The target is the transcriptional initiation protein Tat from Thalassotalea.

Target sequence: MERRQAIKALLASIGVAASSQTLFRIAQASQQNPPESQLWFREDQLELIKQFSEIILPETSSPGATTLKLHYFVDIMVKETLGKQKQRLFLNGLTLFQKALPTNDTEHKTPQLCVNYLSHFFSLPHTQLEEYQNFDALPLKKIPANKKAHYYQYAFLSTLKTLLVIGFFTHENVANILRDPKDYPVMYQPG

Starting binder: MEEAIKKLAEILKKLGLSPSQIEKIVELFKKGAEQLGPEYYDAFVELVVEIVKAQLKKQKKKKKQ

In silico complex, binder last:
């Protein structure tokens, strides 16, 4: 089994061509609160990305997506590593969710609505997932009009999920596990 | 999932991680793997191993400066 081929297949599934060194560079930059002038998304867009992200990777015994600032990792990855069509798919899906969700959430309905969307899109039938994989190979104008909205929403959430998992593992939280002194092997001292 | 975890744990042990460190990495692996789905478990093991190797190399270089 060729290990580099498997890694390339995972990254290629979301349209990312990046080395582990590139992923670490982006992860490090995202953890330093990028200046607003360097952000690809507007603040309202990042807030929605952050809401979906925390549901996908919630705070548990390990830090969640918000604590790890993974929405900044997503911003830089979309800006720097996705091709134009993949960027457009991501933005189109995000825009559709912005239109479907309340702009002023005085009744605090947005978190449950995001949960419902994630539950729906992450439980699609196998045949529909195959159809959307076929759409990934098409120009956007060739996608049937009556299926565009649902496909865009799926593509946004699917890409977001994968980027979050990558960012989660390239984050300093893994380095902290590797540095924990109480788990450090007993130092050998030659006698 | 069990086979991927076993493979990951064996590789991490060979890299010199403590049982506690392996347990913590495996918990994070489960969390991420559940999101990706079983067709990507082998690819994700490879990614996690590459990340761990890179972090260990970085810490070794920093320690020797």
């Amino acid at each position: 089994m060729e290990r580099r081929q498997a890694i390339k297949a995972l990254l290629a599934s979301i349209g990312v061509a990046a080395s582990s060194q590139t992923l670490f560079r982006i992860a490090q930059a995202s953890q330093q609160n990028p200046p607003e002038s360097q952000l690809w998304f507007r603040e309202d867009q990042l807030e929605l990305i952050k809401q979906f992200s925390e549901i996908i990777l919630p705070e548990t015994s390990s830090p969640g997506a918000t604590t790890l600032k993974l929405h900044y990792f997503v911003d830089i990855m979309v800006k720097e590593t996705l091709g134009k069509q993949k960027q457009r798919l991501f933005l189109n899906g995000l825009t559709l969710f912005q239109k479907a969700l309340p702009t002023n959430d005085t009744e605090h309905k947005t978190p449950q609505l995001c949960v419902n969307y994630l539950s729906h899109f992450f439980s699609l039938p196998h045949t529909q997932l195959e159809e959307y994989q076929n759409f990934d190979a098409l120009p956007l104008k060739k996608i049937p009009a009556n299926k565009k909205a649902h496909y865009y929403q799926y593509a946004f959430l699917s890409t977001l999920k994968t980027l979050l998992v990558i960012g989660f593992f390239t984050h300093e939280n893994v380095a902290n596990i590797l540095r924990d002194p109480k788990d450090y092997p007993v130092m050998y001292q030659p006698g | 999932m069990e086979e991927a975890i076993k493979k990951l744990a064996e590789i991490l042990k060979k890299l010199g991680l403590s049982p506690s460190q392996i347990e913590k990495i495996v918990e994070l692996f489960k969390k991420g793997a559940e999101q990706l789905g079983p067709e990507y478990y082998d690819a994700f093991v490879e990614l996690v191993v590459e990340i761990v190797k890179a972090q260990l190399k970085k810490q070794k270089k920093k320690k020797k400066q």

All the complexes described here were modeled, so every binding outcome is a prediction and none is a measurement.

The first variant combined K31H, V52A and K63V, and its predicted affinity for the target fell. It could not be placed on the target with confidence. In the starting binder, K31 had rested against target L57 and F168 while hydrogen bonding to T60, S62 and the backbone of P58. Binder V52 had leaned on target L178, and K63 had no stable partner. Histidine may have been too short to stand in for lysine, though any of the mutations could have contributed. The starting binder remained the reference.

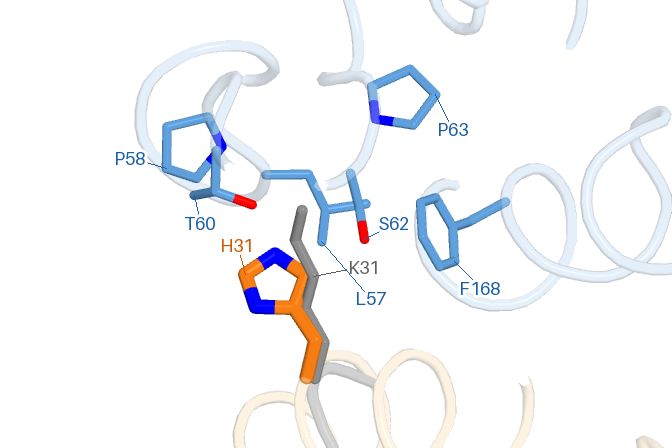
K31H beside target L57, P58, T60, S62 and F168, with the old side chain in gray, the new one in orange and target residues in blue. In every panel, a dashed line is a polar contact in that particular model; some don't hold up in repeat predictions, and the text doesn't count them.

The way I see it, the next pair, L36T and K58R, was a gain for predicted binding. In a binder loop, L36 had touched target T162 and V165, and the smaller threonine kept only V165. On helix 3, R58 just reached target E172, where lysine had found no steady contact. Binder K31 also added hydrogen bonds to the backbone of target S62 and P63. Neither mutation could take the credit alone, and both entered the reference.

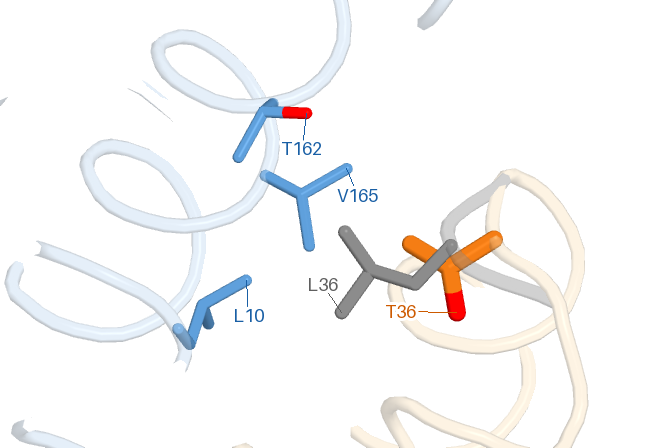
L36T with target L10, T162 and V165.

Together, E50L, Q59V and K63R boosted predicted affinity, and this variant became the reference. All three sat on helix 3. E50 had lain against target R4 and S20, whereas leucine met the hydrophobic I7. Q59 had come to only graze target A175, L178 and R179, but valine nestled against them. Position 63 traded a faint contact with target Y184 for faint ones with L178 and R179. Better nonpolar packing was a plausible cause, although the binder also shifted and its E27 gained a hydrogen bond to target S61.

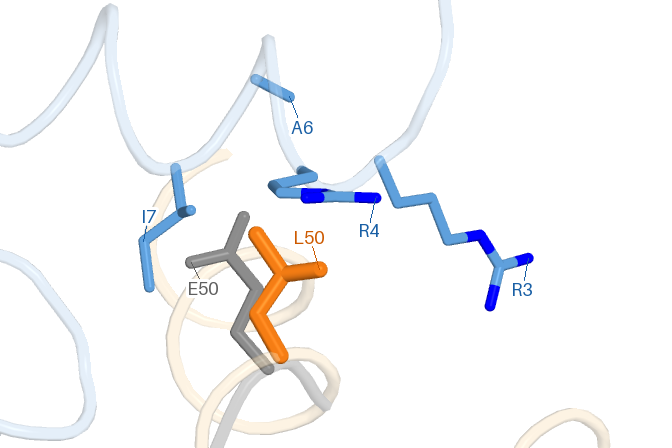
E50L with target R3, R4, A6 and I7, the old binder overlaid on the new pose.

Predicted affinity after R63Y alone was lower. Arginine had only brushed target L178 and R179, and tyrosine made no lasting contact at all. The pose moved, costing the hydrogen bonds from binder E27 to target S61 and from binder T36 to target K161. Such light contacts at position 63 did not readily explain the drop, and the reference kept its arginine.

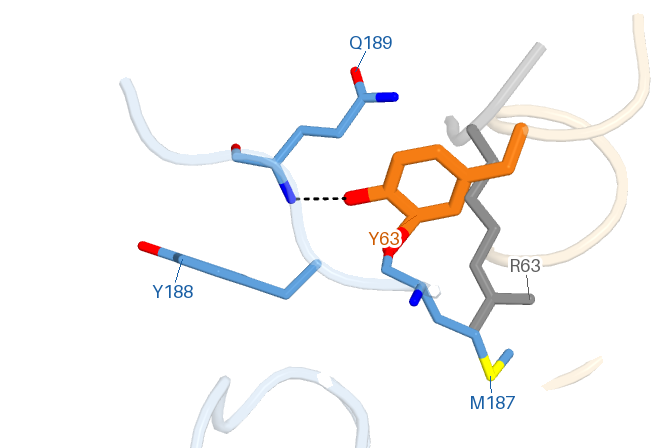
R63Y with target M187, Y188 and Q189, the old binder overlaid on the new pose.

To my eye, V48A was a large loss for predicted binding. Both valine and alanine at this helix 3 position touched target F169, while nearby binder I51 gave up target I166 and picked up F24. Alanine has two fewer methyl groups, so it probably left the space beside the aromatic ring underfilled. A contact can survive a mutation and still be worth much less.

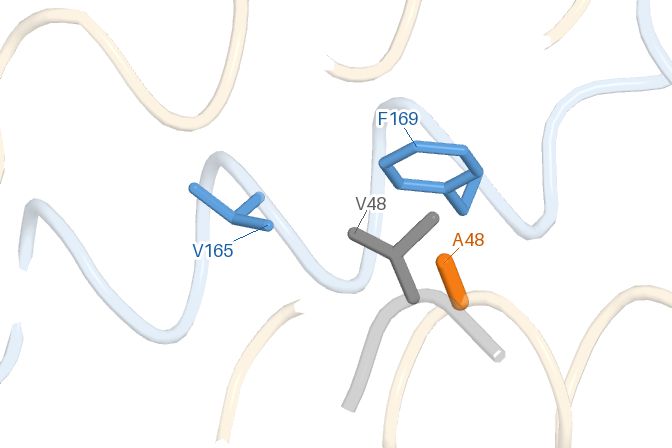
V48A with target V165 and F169.

The Q55L mutation severely compromised predicted affinity. Glutamine, on helix 3, had been doing two jobs: fitting among target F24, V174, A175 and L178, and hydrogen bonding to the backbone of F169, T170 and H171. Leucine kept the nonpolar contacts, but it could make none of those bonds, and the binder shifted. I infer that this site needed a polar tip to satisfy the target's backbone, however greasy its surroundings looked.

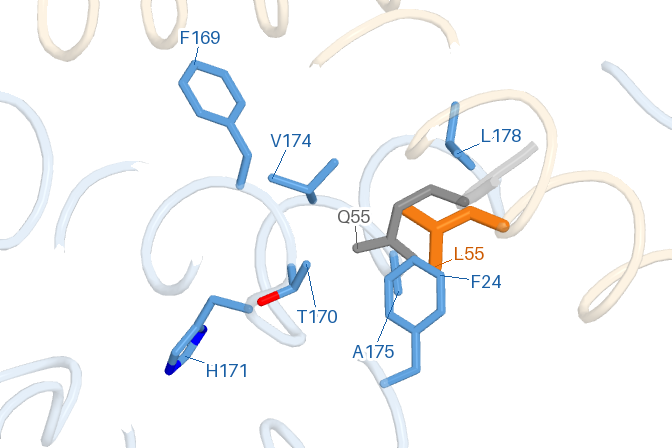
Q55L with target F24, F169, T170, H171, V174, A175 and L178.

With I11M, K31E and V52P, predicted affinity dropped steeply, and no reliable complex emerged. Binder I11 had made no steady target contact. K31, on helix 2, had been tied into the target loop running from L57 to P63, and glutamate reversed its charge and removed its hydrogen bond donor. Proline replaced a valine touching target L178 and could also have kinked helix 3. Either of those last two changes might have been enough.

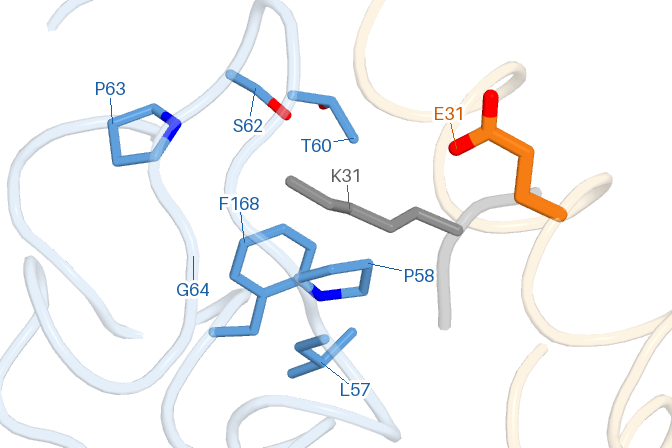
K31E with target L57, P58, T60, S62, P63 and F168, the variant overlaid on the earlier pose.

I read F29Y, L50Q and R63L as a loss for predicted binding. Binder position 29 skimmed target F169 with either ring. Glutamine at 50 exchanged leucine's contact with target I7 for a hydrogen bond to S20, and leucine at 63 lost arginine's light hold on target L178 and R179. Binder T36 and Q55 also lost their bonds to target K161 and T170, respectively. The result fit a preference for a nonpolar residue at 50 without proving it.

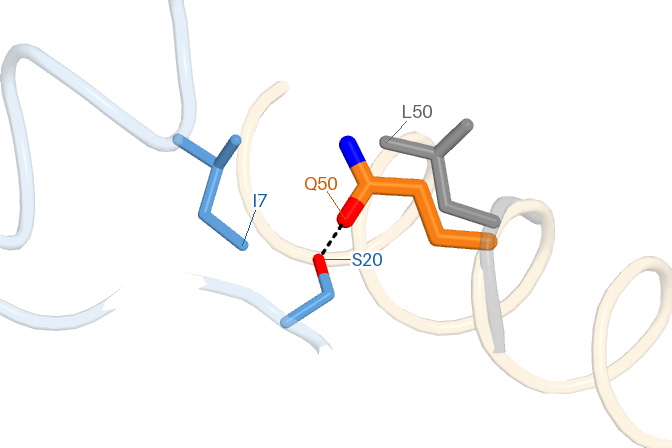
L50Q with target I7 and S20, the old binder overlaid on the new pose.

The A33I mutation left predicted affinity about where it was. Alanine on helix 2 had sat at the very edge of contact with target K161, and so did isoleucine. Elsewhere, binder D42 gained a salt bridge to target R3, while binder K31 lost its packing against target T60. The added bulk apparently had little to grip, and the reference kept alanine.

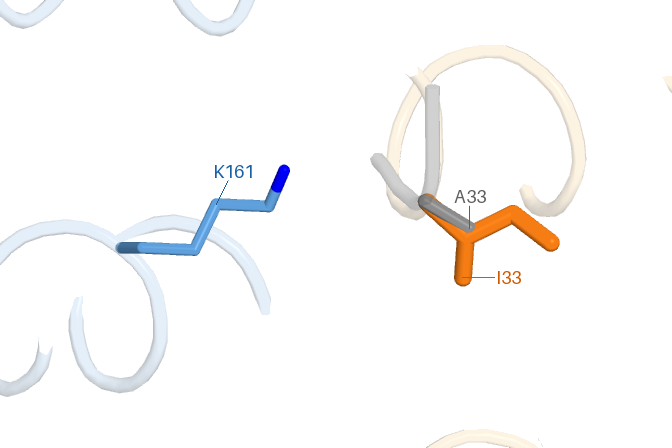
A33I with target K161.

Predicted affinity after T36K and E39D was much reduced. Binder T36 had hydrogen bonded to target K161, but lysine only skirted S158 and T162, perhaps repelled by the positive charge on K161. At the start of helix 3, shortening E39 to aspartate removed a contact with target L129. Binder K31 also lost part of its grip on the target loop, so the damage could not be pinned on one position.

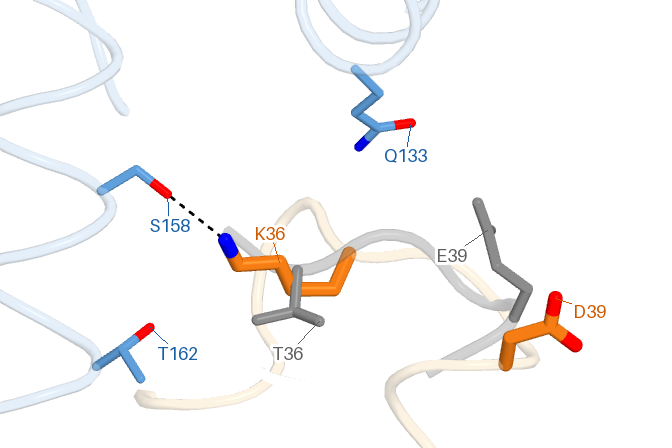
T36K and E39D with target Q133, S158 and T162, the old binder overlaid on the new pose.

As I see it, Q21W was a heavy loss for predicted binding. Glutamine, early in helix 2, had hydrogen bonded to the backbone of target I177, L178 and D180. Tryptophan still touched I177 but made none of those bonds. The binder moved, pulling its L17 off target L178 and its K24 and I25 off target I177. As at position 55, a slim amide seemed to suit exposed backbone better than a hydrophobic side chain did.

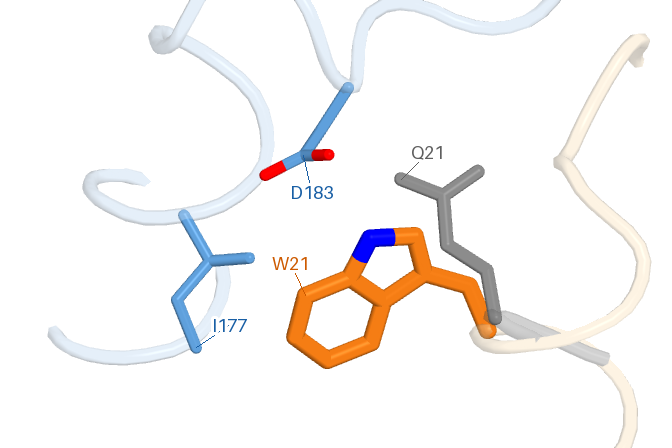
Q21W with target I177 and D183, the old binder overlaid on the new pose.

The combination of L28E, G32D and Y40L badly compromised predicted affinity, leaving no trustworthy pose. Binder L28 had lain against target F168 and F169, the backbone of G32 had hydrogen bonded to target K161, and Y40 had touched target L129. Pressing a charge against two phenylalanines is usually costly, and aspartate may have crowded a spot where glycine fit. The separate effects could not be untangled.

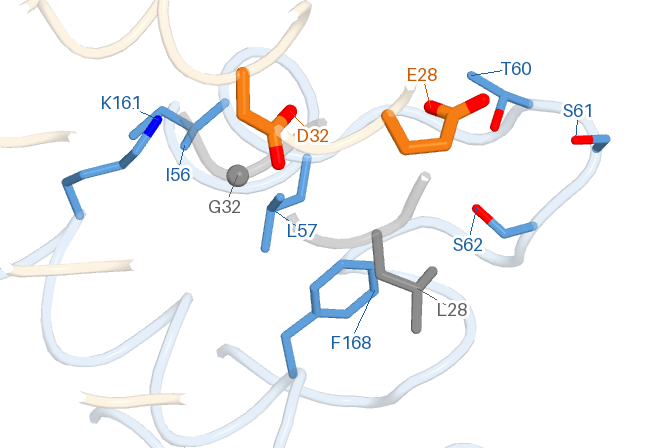
L28E and G32D with target I56, L57, T60, S62, K161 and F168, the variant overlaid on the earlier pose.

Predicted affinity after I11E and Q55K was far lower. Glutamate on helix 1 made a new salt bridge to target R3, where isoleucine had had no steady partner. Lysine at 55, however, kept only the contact with target A175, losing glutamine's backbone bonds and the rest of its packing as the pose shifted. Given the Q55L result, position 55 was the likelier cause, suggesting that a polar tip also needed the right shape.

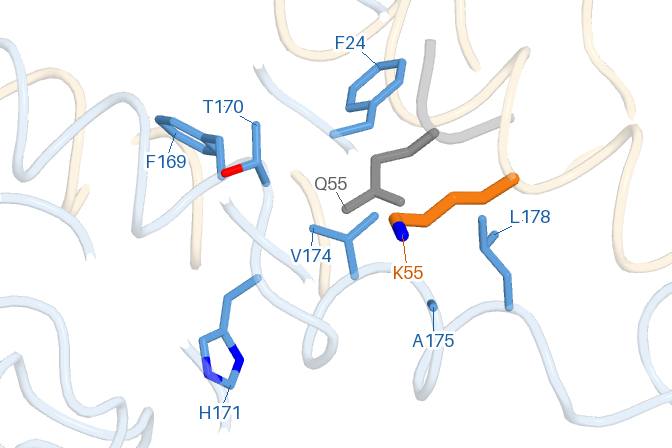
Q55K with target F24, F169, T170, H171, V174, A175 and L178.

I count K31L, V48Y and A54L as a major loss for predicted binding. The model gave no dependable placement, so only the old contacts offered clues. Leucine could not reproduce the hydrogen bonds from binder K31 to the target loop. The other mutations added bulk where binder V48 met target F169 and binder A54 met target F24. Lost bonds, crowding or both may have been responsible.

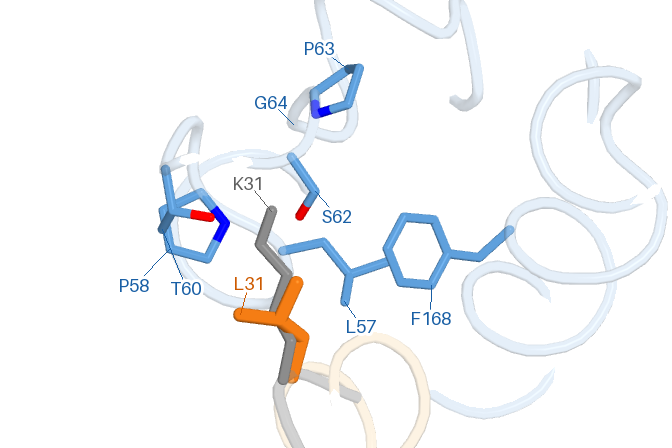
K31L with target L57, P58, T60, S62, P63 and F168, the variant overlaid on the earlier pose.

The L28M mutation raised predicted affinity and was carried into the reference. Methionine on helix 2 kept leucine's contacts with target F168 and F169 and also reached V174. Next to it, binder E27 added hydrogen bonds to target T60 and S62, although binder Q55 lost touch with target L178. A longer, more flexible side chain that was still nonpolar probably filled this hydrophobic patch more completely.

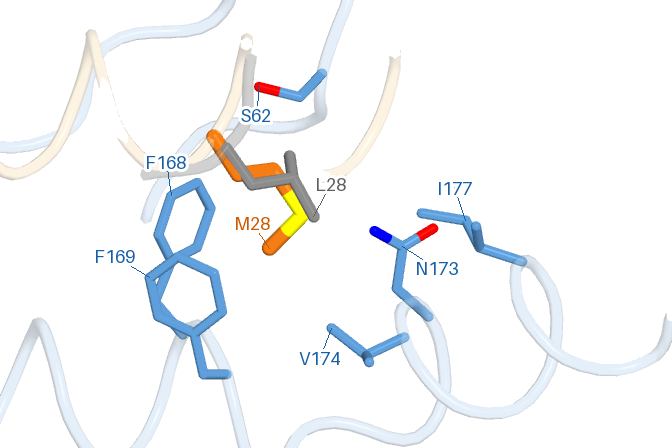
L28M with target S62, F168, F169, N173, V174 and I177.

Predicted affinity after S18T, T36L and A54I fell sharply. Threonine at 18 lost serine's glancing contact with target K182. Leucine at 36 returned to target T162 and V165 at the expense of the hydrogen bond to K161, and isoleucine at 54 touched target F24 just as alanine had. The pose shifted, and binder G32 also let go of target K161. That loss was a plausible contributor, though no mutation was tested alone.

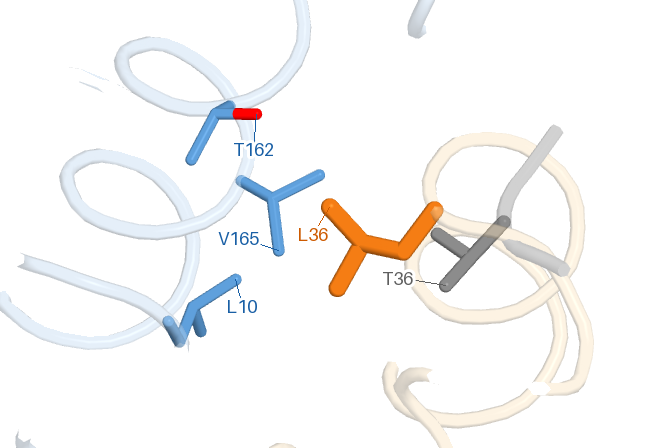
T36L with target L10, T162 and V165, the old binder overlaid on the new pose.

The best design overall was the L28M variant, which also carried L36T, E50L, K58R, Q59V and K63R. It was predicted to bind far better than the starting binder, with a confidently modeled interface.

Final binder: MEEAIKKLAEILKKLGLSPSQIEKIVEMFKKGAEQTGPEYYDAFVELVVLIVKAQLKRVKKKRKQ

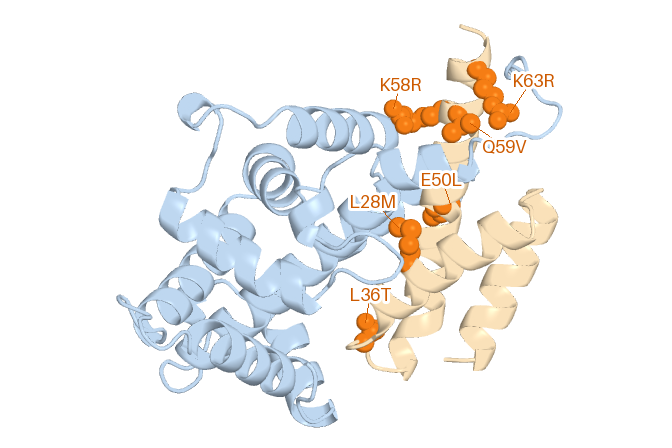
The whole final complex, with the target in pale blue, the binder in pale orange and side chains that differ from the start as orange spheres.

For this target, the predictions favored a well-filled hydrophobic center with precise polar anchors around it. At the center, binder M28 and V48 met target F169, alongside F44 and I51. Methionine did better than leucine at 28, and valine far better than alanine at 48. The best-supported anchors were the binder's glutamines at 21 and 55, whose amides bonded to target backbone at I177 and L178 and from F169 to H171, respectively.

With less certainty, since these positions changed only in combination, the predictions favored lysine at 31 for the target's L57 to P63 loop, threonine at 36 for target K161, leucine at 50 for target I7, and valine at 59 for target A175 and R179. Arginine at 58 ended up in a salt bridge with target E172, and arginine at 63 beat tyrosine for unclear reasons.

The predictions argued against replacing either glutamine anchor, shrinking V48 or swapping out K31. More tentatively, they warned against charge at 28, proline in helix 3 and extra bulk at 32, 48 or 54.